# Fitting an antibody to the charged helical face of an HPt domain

How do you grip a surface where acidic and basic side chains sit among small nonpolar patches? Burying a charge costs hydration, so a binder generally has to offer it a partner or leave it in water, while still finding something to pack against. That is the problem posed by this mostly helical site on an HPt domain-containing protein from a Phycisphaerales bacterium.

Target sequence: MGPRPSERDPMTDPKGPAGPIRSEMSSDADMLEIIQMFVDEMPERVAALEDAWRVHDTEALTRVAHQLKGASPGYGYSSVGDAAAILERSLKSADQDLSSVQAQFDHLIDLCSRVVV

Starting antibody Fv: VH: QVQLQQSGPGLVKPSQTLSLTCGISGDSVSSTSSAWNWLRQSPSRGLEWLGRTVYQSKWYNDYAVSMKSRITINPDTSRNQFSLQLNSVTPEDTAVYYCARISYSYGPIITDTSVVWGRGTLVTVSS VL: QSVLTQPPSASGTPGQRVTISCSGSSSFISRTNINWYQQVPGKPPKLLIYYNSKRPSGVSDRFSGSKSGTSASLAISGLQSEDEADYYCEAFDRSSIADVFGGGTKLTVL

Modelled complex:
């Protein structure tokens, strides 16, 4: 649950800052090494998403989104998992038209690019 | 090993259509793992990406925003080649034109890119 | 469409380390991978760095790439006379499905 709108001035309460996204499990010392491995692998997944988008490979886009949906919450990145689920669902209903899922794709890339332990 | 063979005239008059062809050996123009690109380079503009054709169950073409009104890239599966047509050329279209094959592979963890270039074709636009 | 900006020139003496910058808006650079191409005059471009920092087989480890915030950098250590070339950064613009090149940097080895 994000901050409630307008318990404060809504014009000065920006939606989600563009800063780093830390794992919801970052205070768990036993998880840190595993979380770091997930974060270290994220640039390759972003590259796969970008390259698949570049060449209209909707099957690959769907596959990577599915993998992120399944894996990300377990490492404490529920927002990445949620964005990936939305993209995957949108791709399944799209007719090979990437423009119809542009916003969902951009959102997932943004979140993936900001993850830190 | 993939090789690209460029052909086409080196001199074109203003207002005419520039037309170049890139023949492919060692790969298929319809390979789903390869994207087929045209680029150009001039002293004033440096290296510019012009467009790409790619096969993913059907053909997709994407073009540089500045070129969309004048450019066509066509794959030809029977000759295993792809072509560039640039309409209404001006002297500012004088450049060395390159075709390029860019391949992408999607590993579970490792994603990779490789590039093969044609030798380039100087096209001069002059009256 | 997104823009990548490079210094038009750079120089160094043999043995030195030289860096070439590539900048753009934070929203573009932070969300895309940067590739680097080397072009020796009279030859086609050559992929030098991809995905920000990876080197293709056959590229010397004197070449390295990095990305931070609003910019990417190509570093060349142990500068040699054959490094004299034009260097281009490149990135993918997702909204236009277009590849974008920087204006290029001419490297002179003094």
């Amino acid at each position: 649950m994000g901050p409630r709108p307008s318990e404060r001035d809504p014009m000065t309460d920006p939606k989600g800052p563009a800063g780093p996204i830390r794992s919801e499990m970052s205070s768990d010392a036993d998880m840190l090494e595993i979380i770091q491995m997930f974060v270290d692998e994220m640039p390759e997944r972003v590259a796969a998403l970008e390259d698949a988008w570049r060449v209209h490979d909707t099957e690959a886009l769907t596959r990577v989104a599915h993998q992120l949906k399944g894996a990300s919450p377990g490492y404490g990145y529920s927002s990445v998992g949620d964005a990936a689920a939305i993209l995957e669902r949108s791709l399944k209903s799209a007719d090979q038209d990437l423009s119809s899922v542009q916003a969902q794709f951009d959102h997932l890339i943004d979140l993936c690019s900001r993850v830190v332990v | 090993q993939v090789q690209l063979q460029q052909s086409g005239p080196g001199l074109v008059k203003p207002s005419q259509t520039l037309s170049l062809t890139c023949g492919i050996s060692g790969d298929s123009v319809s390979s789903t793992s390869s994207a087929w690109n045209w680029l150009r380079q001039s002293p004033s503009r440096g290296l510019e990406w012009l467009g790409r054709t790619v096969y993913q169950s059907k053909w997709y073409n994407d073009y540089a925003v500045s070129m969309k009104s004048r450019i066509t890239i066509n794959p030809d599966t029977s000759r295993n080649q792809f072509s560039l047509q640039l309409n209404s050329v001006t002297p500012e279209d004088t450049a060395v034109y390159y075709c390029a094959r860019i391949s992408y592979s999607y590993g579970p963890i490792i994603t990779d890119t490789s590039v093969v270039w044609g030798r380039g074709t100087l096209v001069t636009v002059s009256s | 469409q997104s823009v990548l900006t490079q210094p038009p020139s750079a120089s160094g003496t043999p043995g030195q380390r030289v860096t070439i910058s590539c900048s753009g808006s934070s929203s573009f650079i932070s969300r895309t991978n940067i590739n680097w191409y080397q072009q020796v005059p009279g030859k086609p471009p050559k992929l030098l760095i991809y995905y920000n920092s990876k080197r293709p087989s056959g590229v010397s480890d004197r070449f390295s790439g990095s990305k931070s915030g609003t910019s990417a950098s190509l570093a060349i250590s142990g500068l040699q006379s054959e490094d004299e070339a034009d260097y281009y950064c490149e990135a993918f613009d997702r909204s236009s499905i277009a590849d974008v090149f920087g204006g290029g940097t001419k490297l002179t080895v003094l």

Residues are numbered sequentially along each chain, not by an antibody numbering scheme. All structures and effects on binding here are computational calls from a model's assessment of the interface, with nothing measured.

At the outset, the heavy chain lies along target Ala48 to Ala60, while the light chain reaches Glu44, Glu50, Trp53, Arg54 and the helix carrying Asp106 and Asp110. This design is the current lead until a variant outranks it.

## 1. Light-chain 92 and 95

Changing light-chain Phe92 to Ile and Ser95 to Tyr, both in CDR-L3, is predicted to destabilize the complex. The antibody docks differently: position 92 leaves target Trp53 and Arg54 for Pro20, and Tyr95 hydrogen-bonds to target Asp40. With the whole pose shifted, neither replacement can be singled out.

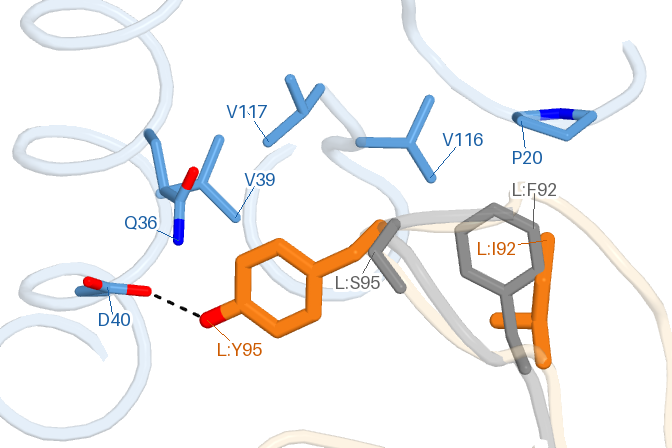
Light-chain Phe92 to Ile and Ser95 to Tyr near target Pro20, Gln36 and Asp40, with the old binder overlaid on the new pose (old side chains gray, new orange, target blue). Throughout, dashed lines are the polar contacts of just the one model drawn; a bond that most other predictions lack is treated as absent in the text.

## 2. Heavy-chain 104 and 110, light-chain 95

With heavy-chain Tyr104 to Ile and Ile110 to Pro, plus light-chain Ser95 to Ile, the variant ranks far worse. Tyr104's packing on target Asp51, Arg54 and Val55 disappears, as does its hydrogen bond to Arg54. In the altered pose, the new residues hardly reach the target.

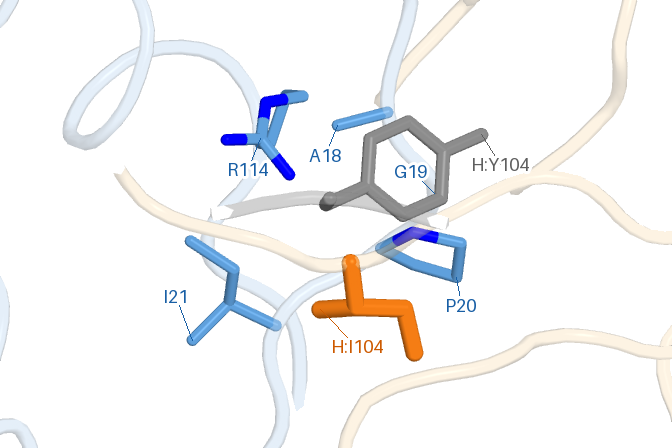
Heavy-chain Tyr104 to Ile near target Ala18 and Pro20, with the old binder overlaid on the new pose.

## 3. Heavy-chain 106 and 109

Heavy-chain Tyr106 to Arg with Ile109 to Val, in CDR-H3, leaves predicted affinity about unchanged. Position 106 trades packing on target Ala48, Asp51, Ala52 and Ala60 for a salt bridge to Asp57, apparently an even exchange. Position 109 loses only a glancing contact, and the current lead stays.

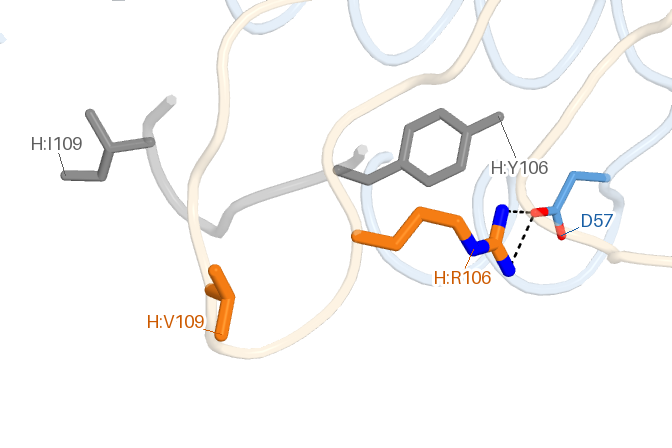
Heavy-chain Tyr106 to Arg and Ile109 to Val with target Asp57, the old binder overlaid on the new pose.

## 4. Heavy-chain 104 and 106, light-chain 99

Combining heavy-chain Tyr104 to Phe and Tyr106 to Arg with light-chain Asp99 to Thr scores below the current lead. Target Arg54 loses both the Tyr104 hydrogen bond and the Asp99 salt bridge, plausibly leaving its charge poorly satisfied. Arg106 again pairs with target Asp57 but sits near the like-charged Arg63. Light-chain hydrogen bonds to target Glu50 and Asp51 also lapse.

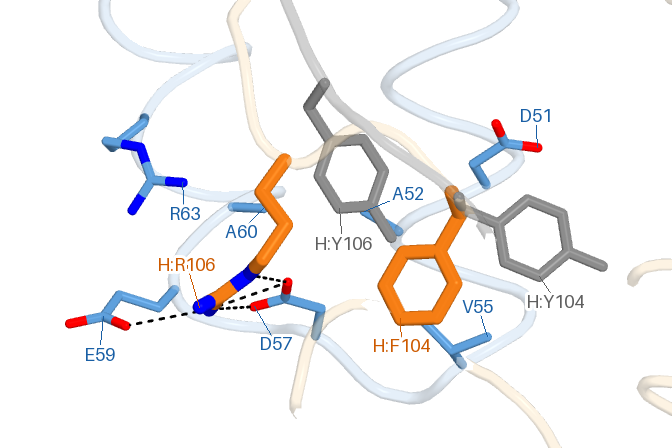
Heavy-chain Tyr106 to Arg and Tyr104 to Phe among target Asp51, Val55, Asp57 and Arg63.

## 5. Heavy-chain 60, light-chain 94 and 97

Heavy-chain Tyr60 to His, with light-chain Arg94 to His and Ile97 to Asn, is predicted to stabilize the complex. His60 and Asn97 both hydrogen-bond to target His56, where Tyr60 only packed and Ile97 rested on Arg54. His94 swaps the salt bridge with target Asp106 for a hydrogen bond and stays against Phe105.

Better polar pairing around target His56 may outweigh the losses, which include heavy-chain Tyr104's hold on Arg54. All three replacements carry forward in the current lead.

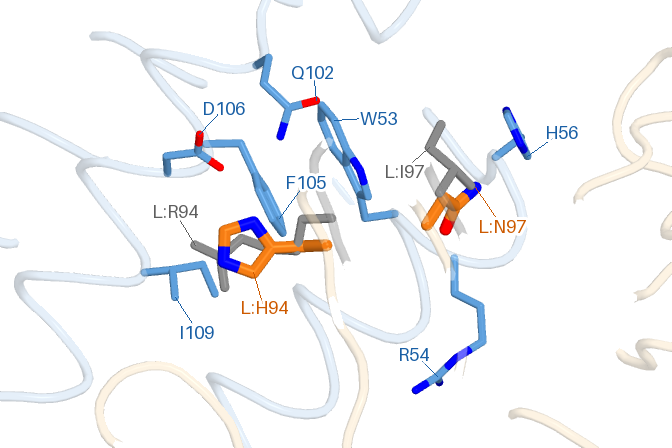
Light-chain Arg94 to His and Ile97 to Asn beside target Trp53, His56, Phe105 and Asp106.

## 6. Light-chain 95 and 99

Predicted affinity decreases sharply with light-chain Ser95 to Asp and Asp99 to Ala. The model finds no reliable docking, so only the old contacts offer clues. Ser95 merely grazed target Gln102, whereas Asp99 paired with Arg54, something alanine cannot do.

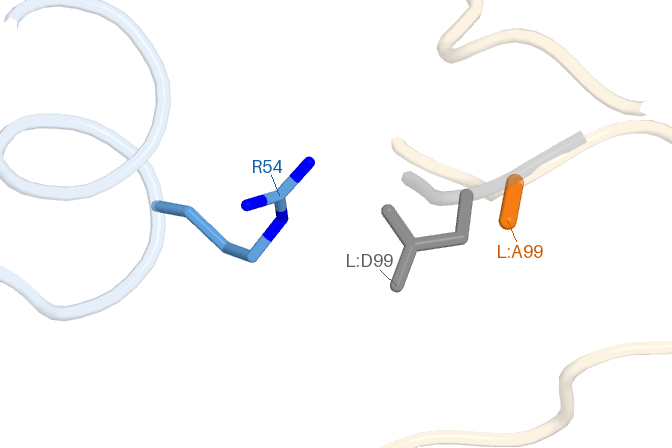
Light-chain Asp99 to Ala at target Arg54, overlaid on the earlier pose.

## 7. Heavy-chain 52, light-chain 97

Heavy-chain Arg52 to Tyr together with light-chain Asn97 to Gln comes out far behind in the prediction, with the docking uncertain. Removing a positive charge beside target Arg54 looks sensible, but Arg52 also packed against it. Glutamine's extra methylene might also spoil the hydrogen bond to target His56.

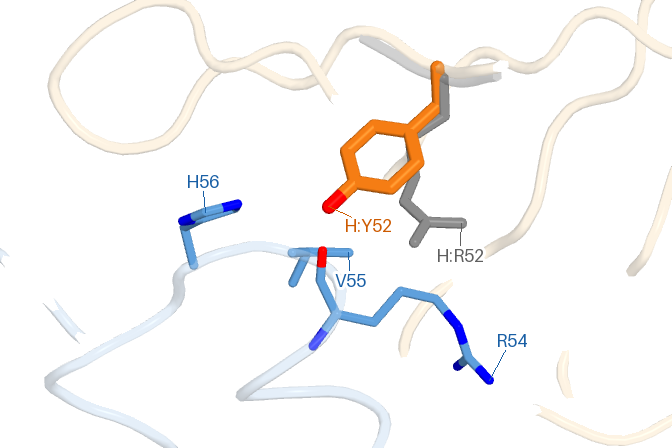
Heavy-chain Arg52 to Tyr by target Arg54, Val55 and His56, overlaid on the earlier pose.

## 8. Light-chain 26 and 92

Light-chain Ser26 to Asp and Phe92 to Ile rank level with the current lead and are not kept. Position 26 stays peripheral. Ile92 loses target Trp53 but still packs on Glu50 and Arg54, while light-chain Glu90 gains a salt bridge to Arg54. The aromatic ring seems dispensable in this background.

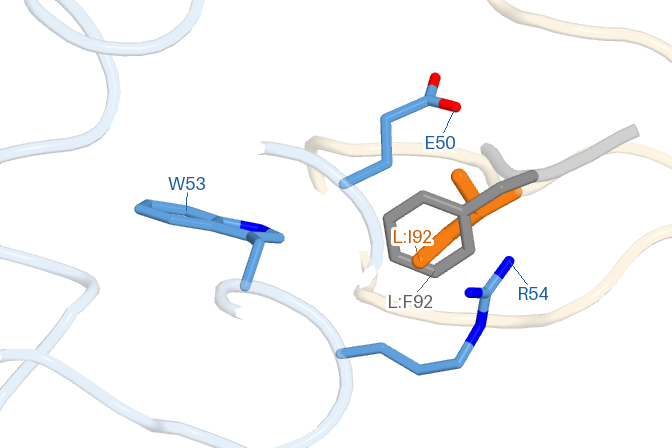
Light-chain Phe92 to Ile against target Glu50, Trp53 and Arg54.

## 9. Light-chain 33 and 92

Light-chain Asn33 to Asp with Phe92 to Trp ranks much worse, and no dependable pose emerges. Asn33 hydrogen-bonded to the backbone of target Pro43, and aspartate cannot donate to a carbonyl. Tryptophan could also crowd the space that Phe92 filled against target Glu50, Trp53 and Arg54.

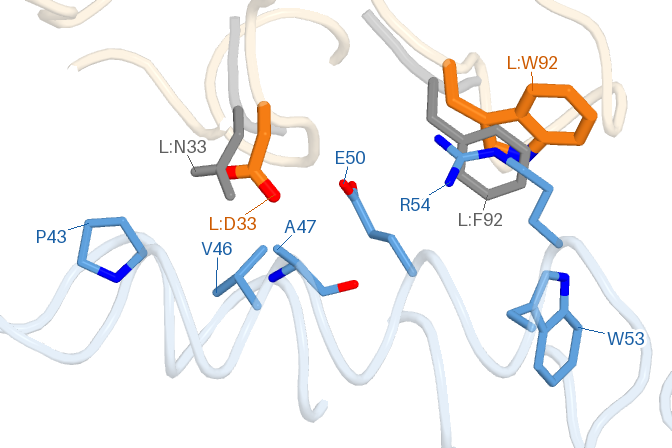
Light-chain Phe92 to Trp and Asn33 to Asp near target Pro43, Glu50 and Trp53, overlaid on the earlier pose.

## 10. Light-chain 31 and 97

Light-chain Arg31 to Ile and Asn97 to Glu are predicted to destabilize the complex greatly. The pose changes, putting Ile31 on target Pro43 and Val46, and Glu97 on Val116. Both the salt bridge to target Asp110 and position 97's hydrogen bond to His56 are gone, and either may have helped orient the antibody.

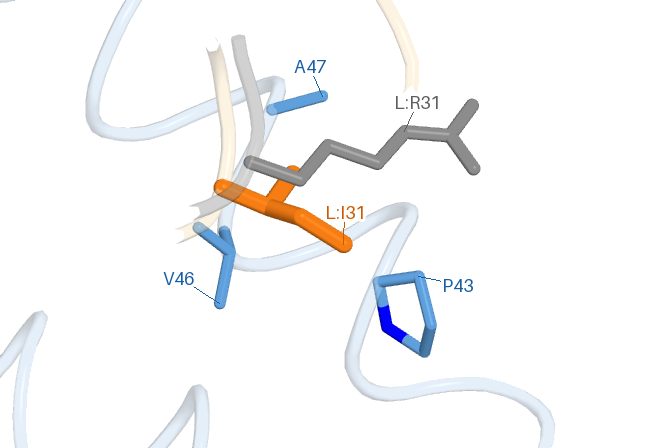
Light-chain Arg31 to Ile by target Pro43, Val46 and Ala47, with the old binder overlaid on the new pose.

## 11. Heavy-chain 112, light-chain 33

Predicted affinity increases with heavy-chain Asp112 to Leu and light-chain Asn33 to Leu. Leu33 gives up the backbone hydrogen bond and packs on target Pro43, Val46 and Ala47, a nonpolar patch suited to it. Leu112 only brushes target Asp51, though removing a carboxylate near this acidic face may help.

CDR-H3 also resettles: Ile109 packs on target Ala48 and Val64, the Pro108 backbone hydrogen-bonds to Gln67, and Tyr106 leaves Asp51 and Ala52. The two replacements share the credit and join the current lead.

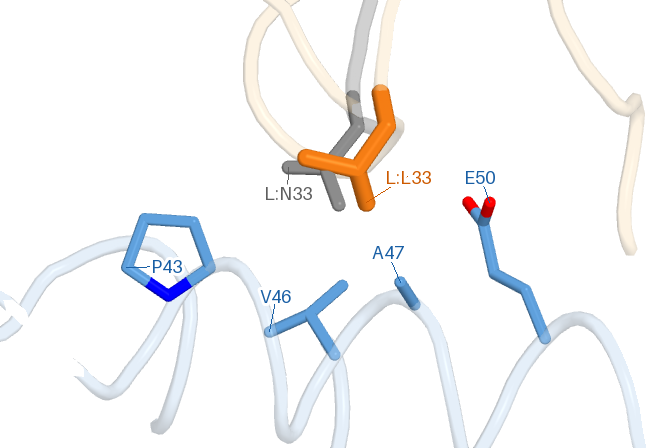
Light-chain Asn33 to Leu at target Pro43, Val46 and Ala47.

## 12. Heavy-chain 109, light-chain 34

Heavy-chain Ile109 to Glu with light-chain Ile34 to Val comes out even in the prediction, so the current lead stands. Glu109 gains a salt bridge to target Arg45, perhaps offsetting lost contacts with Glu44, Val64 and, through heavy-chain Pro108, Gln67. Neither residue at 34 steadily touches the target.

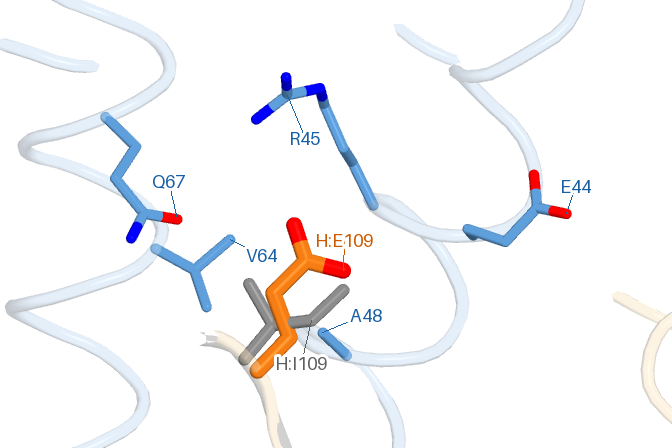
Heavy-chain Ile109 to Glu near target Arg45, Ala48 and Val64.

## 13. Light-chain 31, 97 and 99

The light-chain trio Arg31 to Tyr, Asn97 to Gln and Asp99 to Trp scores far below the current lead. The old residues engaged target Asp110, His56 and Arg54, respectively. No trustworthy pose remains to show which disruption matters most.

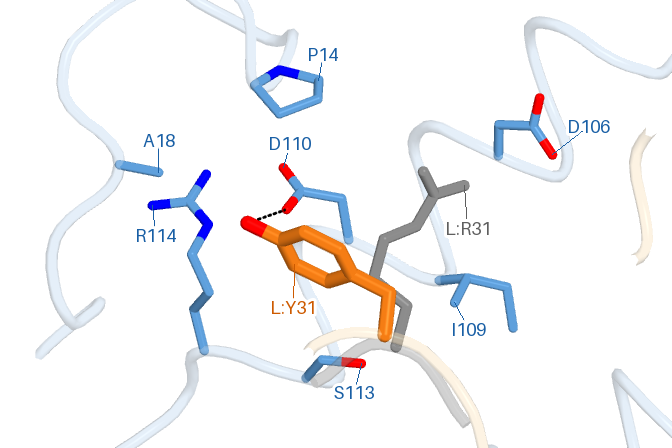
Light-chain Arg31 to Tyr near target Asp106, Asp110 and Ser113.

## 14. Light-chain 97 and 99

Light-chain Asn97 to Asp with Asp99 to Trp ranks far worse, again without a settled docking. Tryptophan puts neutral bulk where target Arg54 had a counter-charge. A new carboxylate at 97, previously the partner of target His56, apparently cannot make up for that.

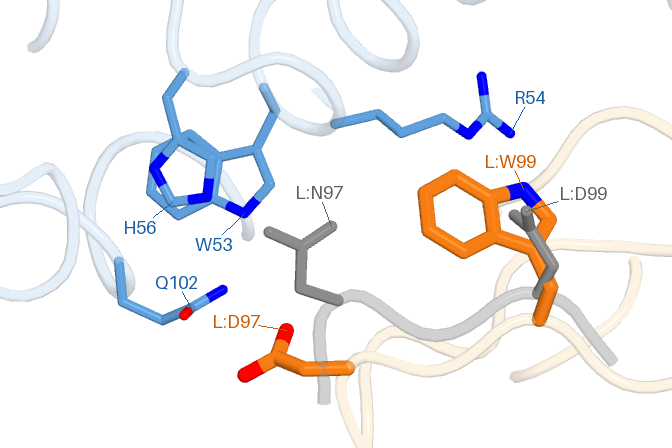
Light-chain Asp99 to Trp and Asn97 to Asp by target Arg54 and His56, overlaid on the earlier pose.

## 15. Heavy-chain 104, light-chain 92

Heavy-chain Tyr104 to Phe and light-chain Phe92 to Leu make little difference to predicted affinity and are not adopted. Phe104 keeps the packing on target Asp51 and Val55, and the hydroxyl had already lost its bond to Arg54. Leu92 behaves like Ile92 in variant 8, releasing target Trp53 as light-chain Glu90 pairs with Arg54.

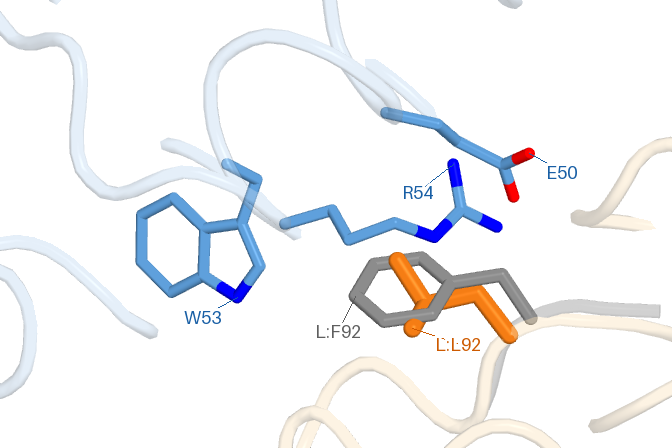
Light-chain Phe92 to Leu against target Glu50, Trp53 and Arg54.

## 16. Light-chain 33, 95 and 97

With light-chain Leu33 to Ile, Ser95 to Glu and Asn97 to Asp, predicted affinity decreases steeply. The model cannot place the antibody with confidence, so explanations are tentative. Isoleucine's branching may fit the target's Pro43 patch poorly, and CDR-L3 gains negative charge facing an already acidic surface.

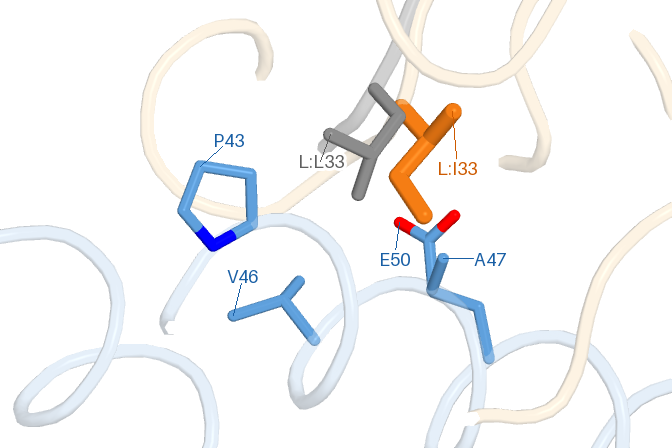
Light-chain Leu33 to Ile at target Pro43, Val46 and Ala47, overlaid on the earlier pose.

## 17. Heavy-chain 52 and 109

Heavy-chain Arg52 to Lys and Ile109 to Leu score on a par with the current lead and are not retained. Lys52 still packs on target Arg54 and hydrogen-bonds to its backbone. Leu109 keeps the old packing and adds target Arg45, while contacts with Ala60 and Pro43 slip elsewhere, possibly cancelling any gain.

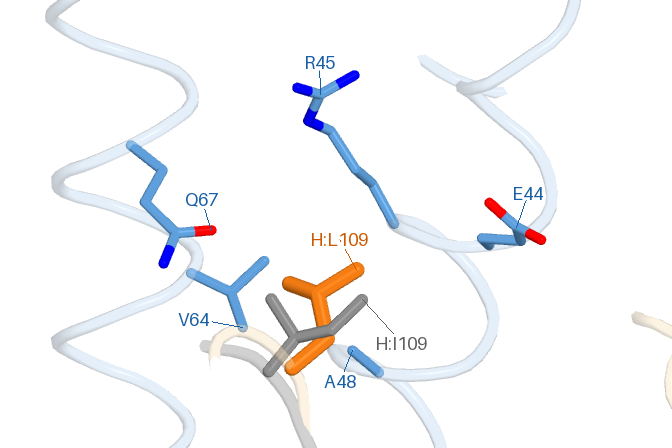
Heavy-chain Ile109 to Leu among target Glu44, Arg45, Ala48 and Val64.

## What this target wants from a binder

The best design is variant 11, carrying heavy-chain His60 and Leu112 with light-chain Leu33, His94 and Asn97. It ranks far above the start, with a confidently predicted interface.

Final sequence: VH: QVQLQQSGPGLVKPSQTLSLTCGISGDSVSSTSSAWNWLRQSPSRGLEWLGRTVYQSKWHNDYAVSMKSRITINPDTSRNQFSLQLNSVTPEDTAVYYCARISYSYGPIITLTSVVWGRGTLVTVSS VL: QSVLTQPPSASGTPGQRVTISCSGSSSFISRTLINWYQQVPGKPPKLLIYYNSKRPSGVSDRFSGSKSGTSASLAISGLQSEDEADYYCEAFDHSSNADVFGGGTKLTVL

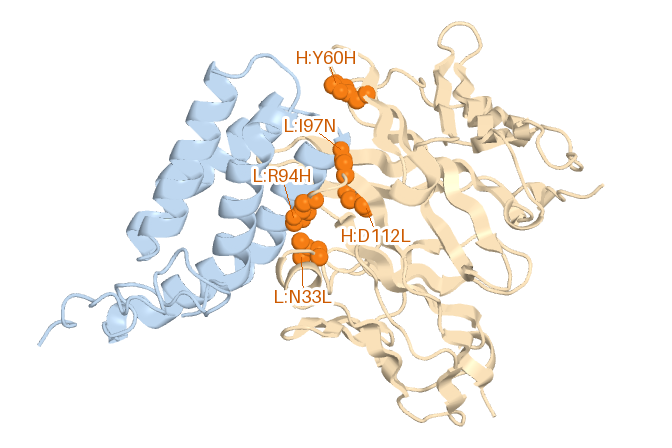
The whole final complex, with the target pale blue, the antibody pale orange and changed side chains as orange spheres.

The predictions favor polar partners around target Arg54 and His56: a carboxylate at light-chain 99 for the former, and compact hydrogen-bonding residues at light-chain 97 and heavy-chain 60 for the latter, alongside heavy-chain Asp62. Every variant that replaces Asp99 or Asn97 ranks worse, although neither is ever changed alone.

They also favor nonpolar packing from light-chain Leu33 on target Pro43, Val46 and Ala47, from heavy-chain Ile109 and Ile110 around Ala48, and from an aromatic heavy-chain 104 on Asp51 and Val55. Light-chain Thr32, Tyr51, Lys54 and Arg31 meet the target's acidic Glu50, Asp51, Glu44 and Asp110, while His94 rests on Phe105.

There is modelled latitude for Phe, Leu or Ile at light-chain 92, Arg or Lys at heavy-chain 52, and packing or ion pairing at heavy-chain 106 and 109. On this evidence, avoid removing the charge at light-chain 31 or 99, adding acids at light-chain 33, 95 or 97, or putting tryptophan beside target Arg54, remembering that each warning comes from combined replacements.